# Side-chain replacements in a nanobody against ribonuclease P protein

Target, the ribonuclease P protein component from Betaproteobacteria: MSVAPDAASERPPRPAAFPKQHRLLRKDEYGSVFAFRRALKSRHFLLHYRPREAADAPGARLGLVVAKRFLRRAVDRNLLRRLAREEFRLLRSDLNSSDLVLRLAVKPSALDRQAMAEEIRRLLRKLISPQP

Starting nanobody (VHH): QVQLQESGGGLVQAGGSLRLSCAASGRTDEISTMGWFRQAPGKEREFVTAIFVDIGYANYADSVKGRFTISRDNAKNTAYLQMNSLKPEDTAVYYCAGYRWGISDRAEDYDYWGQGTQVTVSS

Predicted complex (target, then binder):
């Protein structure tokens, strides 16, 4: 992912695009989500999820699976990962406290940025916590 | 359609090793997990191991941990089961299975099945 440098002299409290505490990093973390056997489906994706335990730090975390067998070029896979991370970043505070794996499960005929972002957003919105 | 073909079964003495292969053909994009189950005569089919092919995450039944290792070669659409330190209790027909939607230790979740290969461990 290429990020333009921020020229600001003070660091505003902007969340990092995707800090480590919001990510699934290890294979066993991905496996834990898959073992829960809950997924939401869209045209191109599966969104696997597992509610986090009460003892865990609250907040959603995201892992991504964008396999070469579905999207041959690395530039396209990186674009899709970037879209997913941005949609997650924008919605994270509203999401229920779950570990999530977004997985590309169907070879897309074309990589339409707006359409893919909307598809991912719709999946994530299904896991929004109800407001009191 | 997905077709799964096991190979590598046979007769081996206790303490020995075998390596099973499962080759997938057809619409292999419909397989996210390749798993192994086994069934001894008069018993229910039981989970042995499975691997999620895209990230290489694997899980194992407690009875085989430390002795069996699953791996995959995605270019060949093939999973391998290395079985070491074999015991007579490992005698069974071993079935390869494919699952599209995740990883599971439950046979009813798997969509595709091979015909099985016999493994016999003599004492």
């Amino acid at each position: 992912m290429s990020v333009a440098p921020d020229a600001a002299s003070e660091r505003p409290p902007r969340p990092a695009a995707f800090p480590k505490q919001h990510r699934l990093l290890r294979k066993d973390e991905y496996g834990s989500v898959f073992a829960f056997r809950r997924a939401l489906k869209s045209r191109h994706f599966l969104l696997h999820y597992r509610p986090r335990e009460a003892a865990d730090a609250p907040g959603a975390r995201l892992g991504l699976v964008v396999a070469k067998r579905f999207l041959r070029r690395a530039v396209d896979r990186n674009l899709l990962r970037r879209l997913a991370r941005e949609e997650f970043r924008l919605l994270r505070s509203d999401l229920n406290s779950s570990d999530l794996v977004l997985r590309l499960a169907v070879k897309p005929s074309a990589l339409d940025r707006q359409a893919m972002a909307e598809e991912i957003r719709r999946l994530l919105r299904k896991l929004i916590s109800p407001q009191p | 359609q997905v077709q799964l073909q096991e190979s590598g079964g046979g007769l081996v003495q206790a303490g020995g090793s075998l390596r099973l292969s499962c080759a997938a053909s057809g619409r292999t994009d419909e397989i996210s997990t390749m798993g192994w189950f086994r069934q001894a005569p008069g018993k229910e089919r039981e989970f042995v191991t499975a691997i999620f092919v895209d990230i290489g995450y694997a899980n194992y039944a407690d009875s085989v941990k430390g002795r069996f290792t699953i791996s995959r070669d995605n270019a060949k659409n093939t999973a391998y089961l290395q079985m070491n330190s074999l015991k007579p209790e490992d005698t069974a027909v071993y079935y390869c299975a494919g699952y599209r939607w995740g990883i599971s230790d439950r046979a009813e979740d798997y969509d595709y099945w091979g015909q099985g290969t016999q493994v016999t461990v003599s004492s």

The site is a basic surface spanning target helices (F34, R69), strands (R37, K41, L46, V65, R103) and adjoining loops. The binder's CDR1 lies against target R69, its CDR2 runs from there to target F34, and its CDR3 reaches target R37, K41 and L46. Numbering is sequential along each chain and follows no antibody scheme.

All structures and binding effects are model predictions, and experiments might show otherwise. Each mutant is made from and compared with the parent, the leading design at that point.

## 1. I103M and R106Q

The CDR3 replacements I103M and R106Q are strongly disfavored by the calculation. In the parent, binder I103 rests on target F34, and binder R106 lies against target R37 despite their like charges. Glutamine would remove that repulsion, but the mutant cannot be placed reliably on the target. Either replacement could be responsible, and neither is kept.

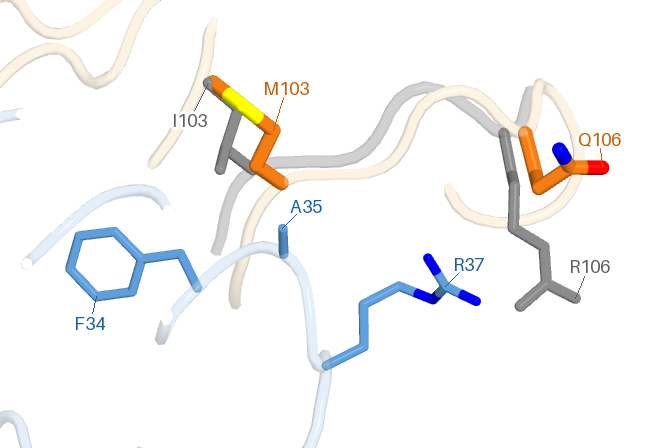
I103M and R106Q overlaid on the parent's pose near target F34, A35 and R37, with old side chains gray, new ones orange and target residues blue. These views use one predicted model apiece and draw its polar contacts as dashes; the description keeps to bonds found in a majority of the models.

## 2. Y57F and I103L

With Y57F in CDR2 and I103L in CDR3, the modelled interface deteriorates. Binder Y57 contacts target K27, D28 and G31, whereas phenylalanine retains only G31. Binder L103 meets target F34 as isoleucine does. The missing hydroxyl may suit the charged K27 and D28, although leucine's different shape could also contribute. The parent stays.

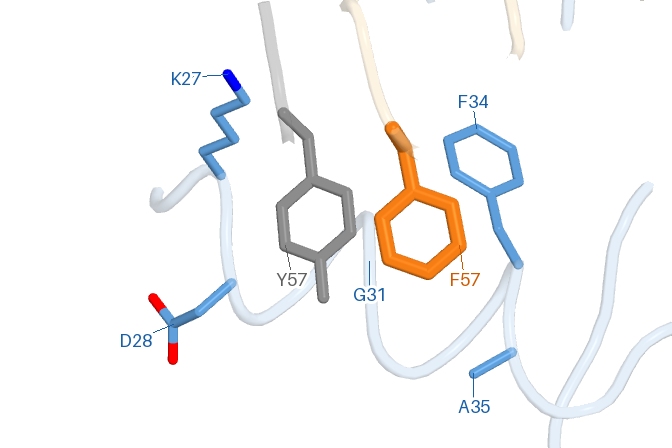
Y57F beside target K27, D28 and G31.

## 3. R100L and G102A

Combining R100L and G102A in CDR3 gives a large predicted loss. Binder R100 only grazes target R103, A105 and V106, and binder G102 is similarly peripheral to target H48 and R103. The mutant has no dependable binding mode and is dropped. Such light contacts do not explain the result, which may reflect altered loop conformation.

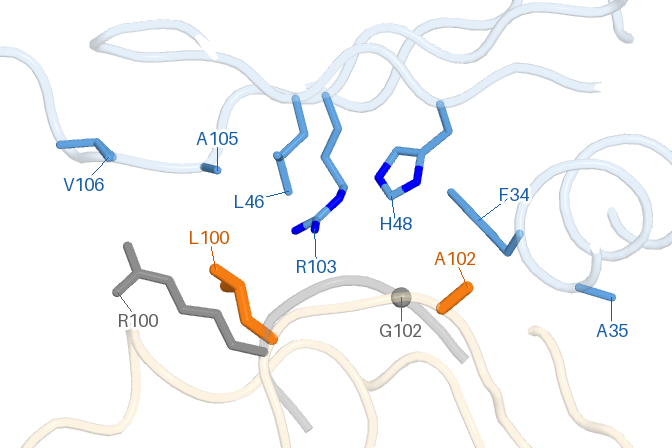
R100L and G102A overlaid on the parent's pose near target H48, R103, A105 and V106.

## 4. D29L

D29L in CDR1 is predicted to be helpful. Binder D29 hydrogen-bonds to target R69 through the backbone. Leucine preserves that bond and adds side-chain packing against target R69 and F70. Despite the nearby positive charge, this spot appears to suit a hydrophobic group that can cover the phenyl ring and the arginine's aliphatic stem. The mutant becomes the parent.

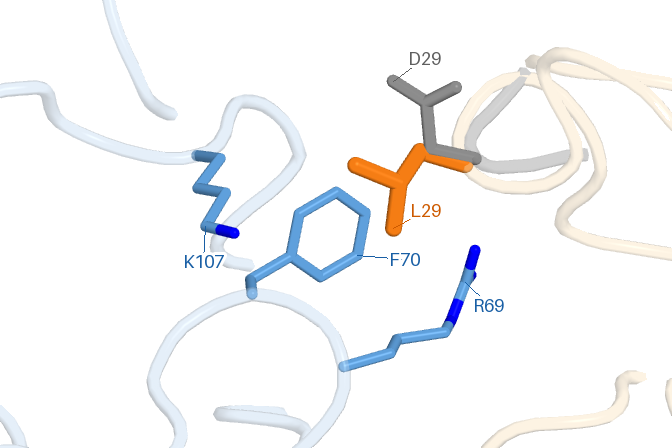
D29L beside target R69 and F70.

## 5. S32N and G102S

The mutant carrying S32N in CDR1 and G102S in CDR3 outperforms the parent in silico. Binder S32 hydrogen-bonds to target R103. Asparagine instead bonds to target R69 and the backbone of target A105, while also resting against that alanine. At binder position 102, a faint contact with target R103 gives way to faint ones with L46 and H48.

The pose also shifts. Binder I55 leaves target K27 and Y30 for F34 and R103, and binder D54 trades packing against target V65 for R69. The amide's new bonds are a plausible source of the gain, but the replacements are not tested separately. Both are carried forward.

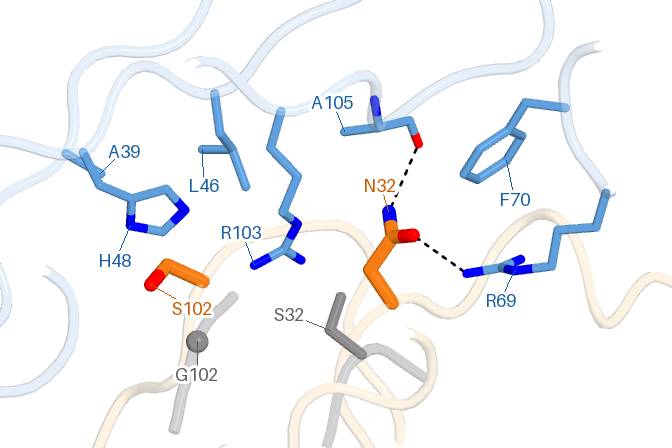
S32N and G102S near target L46, H48, R69, R103 and A105.

## 6. N32E

N32E is predicted to be very harmful. Glutamate forms salt bridges with target R69 and R103, but gives up asparagine's hydrogen bond and packing at target A105. CDR2 contacts change too, with binder Y57 losing target F34. The longer, charged side chain may fit this space poorly, or cost more to desolvate than its salt bridges return. N32 is retained.

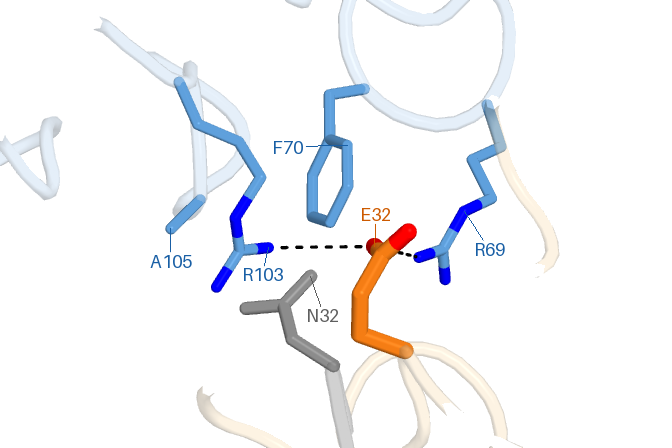
N32E among target R69, R103 and A105.

## 7. N32R and S102Y

Together, N32R and S102Y underperform by a wide margin in silico, and no reliable complex emerges. Arginine would put a positive charge where binder N32 bonds to target R69. Tyrosine would add a bulky ring where binder S102 just reaches target L46 and H48. Repulsion and crowding are both possible causes, and the parent is unchanged.

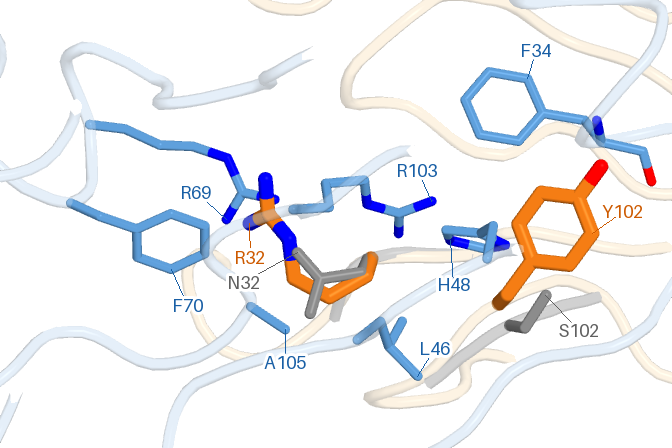
N32R and S102Y overlaid on the parent's pose near target L46, H48, R69 and A105.

## 8. D54W

The calculation strongly disfavors D54W in CDR2. Binder D54 sits against target A67 and R69 and forms a salt bridge with the arginine. Tryptophan removes the charge and adds considerable bulk, either of which might explain why the model finds no convincing placement. Aspartate stays.

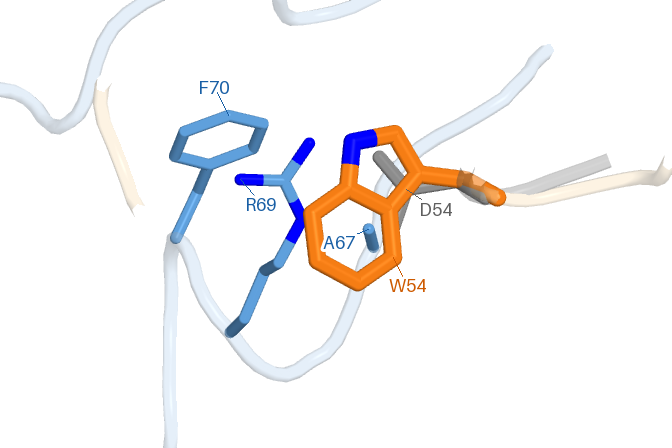
D54W overlaid on the parent's pose beside target A67 and R69.

## 9. F52Q

F52Q in CDR2 produces a large predicted loss. The ring of binder F52 contacts target F34, H48 and R103. Glutamine stays against R103 and hydrogen-bonds to it, but reaches neither aromatic residue, and binder R100 loses target V106. A polar bond seems a poor exchange for the ring's broad packing, and the replacement is discarded.

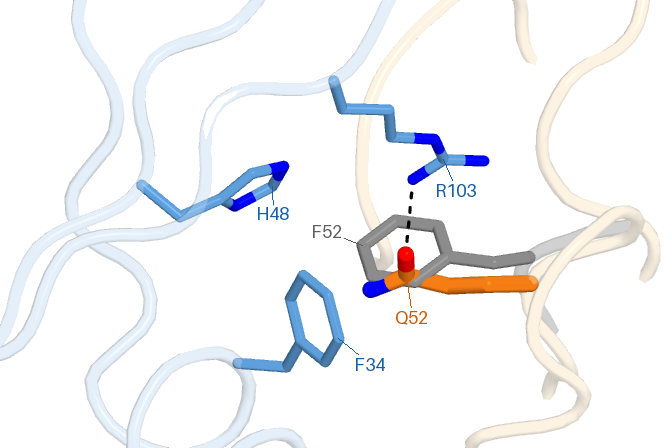
F52Q facing target F34, H48 and R103.

## 10. Y99S

With Y99S in CDR3, the modelled interface deteriorates sharply. Binder Y99 only brushes target K41, and serine makes no consistent target contact. Elsewhere, binder L29 gains target K107 and binder I55 loses target R103. These small changes do not account for the loss, so the tyrosine may help support the binder's own loop. It is kept.

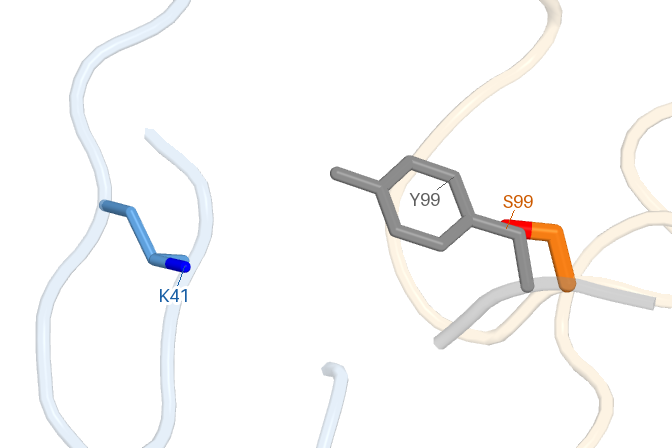
Y99S near target K41.

## 11. F52I and S102G

Pairing F52I with the reversion S102G is predicted to be harmful. Binder I52 keeps phenylalanine's contact with target F34 but loses H48 and R103. Binder G102 lies loosely by target H48 and R103, and binder N32 loses its bond to the target A105 backbone. Isoleucine probably covers this patch less fully than a ring, though the reversion may share the cost. Neither is adopted.

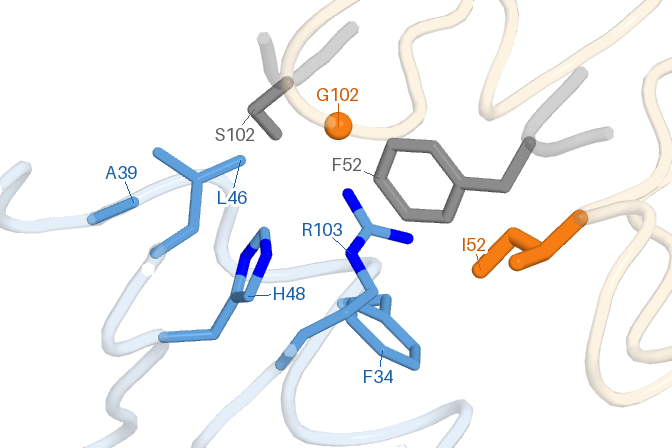
F52I and S102G near target F34, L46, H48 and R103.

## 12. D54I

D54I is heavily disfavored by the calculation, leaving the binding mode unresolved. Isoleucine is much smaller than tryptophan and could in principle lie against target A67, but it cannot reproduce aspartate's salt bridge to target R69. Lost charge therefore looks a likelier explanation than bulk alone. The parent stands.

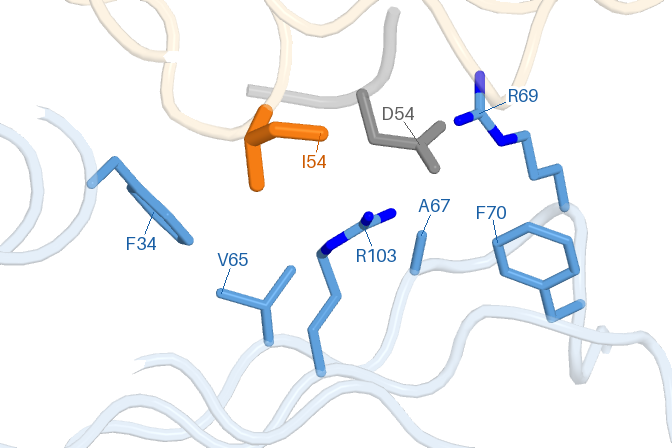
D54I overlaid on the parent's pose beside target A67 and R69.

## 13. F52D

For F52D, the outcome is a large predicted loss. Aspartate forms a salt bridge with target R103, as binder D54 now also does, but the ring's packing against target F34, H48 and R103 disappears. Binder N32 also loses its bond to target A105. As with glutamine, pairing with the arginine apparently cannot compensate for the missing aromatic surface. F52 remains.

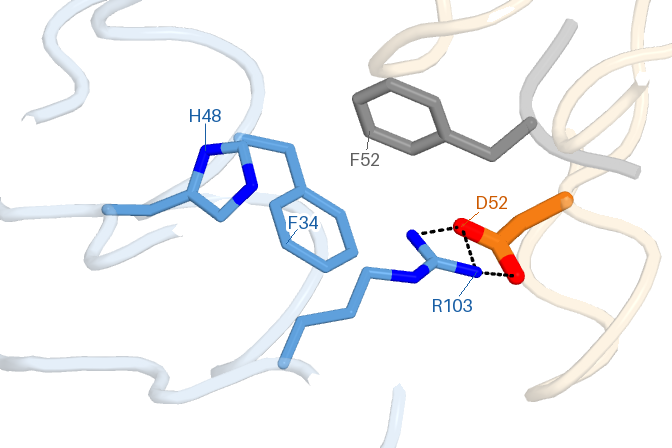
F52D facing target F34, H48 and R103.

## 14. D54S

D54S falls far short of the parent in silico and yields no trustworthy pose. Serine is small and polar, so crowding near target A67 is unlikely. What it shares with tryptophan and isoleucine is the absence of a carboxylate, which suggests that the salt bridge to target R69 anchors the binder. D54 is kept.

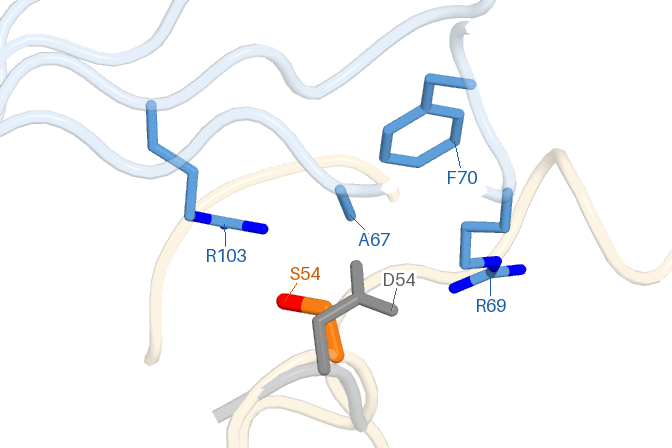
D54S overlaid on the parent's pose beside target A67 and R69.

## 15. F52Y

With F52Y, the modelled interface improves. Tyrosine preserves the ring's contacts with target F34, H48 and R103. Elsewhere, binder L29 gains target K107, and binder R100 hydrogen-bonds to the target A105 backbone. No bond from the new hydroxyl is evident, so the benefit may come indirectly from a subtle change in seating. The replacement is carried forward.

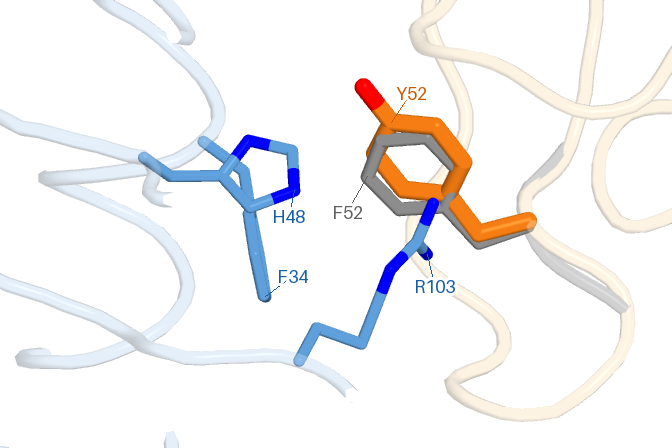
F52Y facing target F34, H48 and R103.

## The resulting design

The best design overall carries D29L, S32N, F52Y and G102S. It is predicted to bind far better than the starting nanobody, with a confidently modelled interface.

Final sequence: QVQLQESGGGLVQAGGSLRLSCAASGRTLEINTMGWFRQAPGKEREFVTAIYVDIGYANYADSVKGRFTISRDNAKNTAYLQMNSLKPEDTAVYYCAGYRWSISDRAEDYDYWGQGTQVTVSS

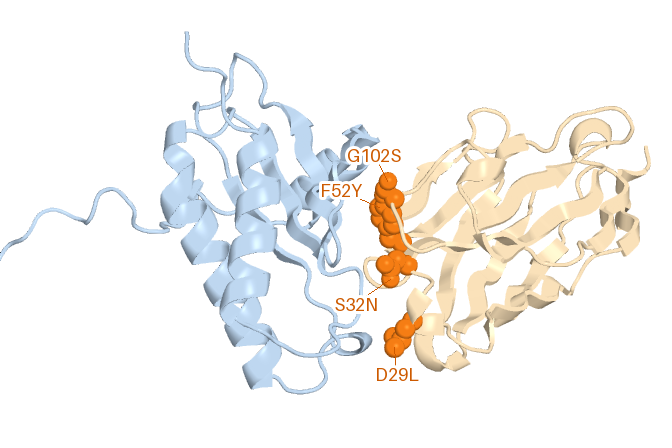
The final complex, with the target pale blue, the binder pale orange and side chains that differ from the start as orange spheres.

## What the predictions favor

Around target R69, the predictions favor aspartate at binder position 54 for the salt bridge, leucine at 29 to cover target R69 and F70, and neutral asparagine at 32 to link R69 with the target A105 backbone. The support for N32 over serine comes only in combination with S102. Against target F34, H48 and R103, they favor an aromatic ring at binder position 52, preferably tyrosine.

Binder I55 and Y57 extend the packing around target F34, binder W101 covers target K41, L46 and A105, and binder N59 and D105 make polar contacts with target R37. None of these is tested alone, so their side-chain preferences remain uncertain.

The calculations argue against neutral replacements for binder D54, loss of the ring at 52, and changes to lightly contacting CDR3 residues on the assumption that they are dispensable, as Y99S shows. They also discourage adding acids simply because the target is basic: at binder positions 32 and 52, new salt bridges come with lost packing and large predicted losses.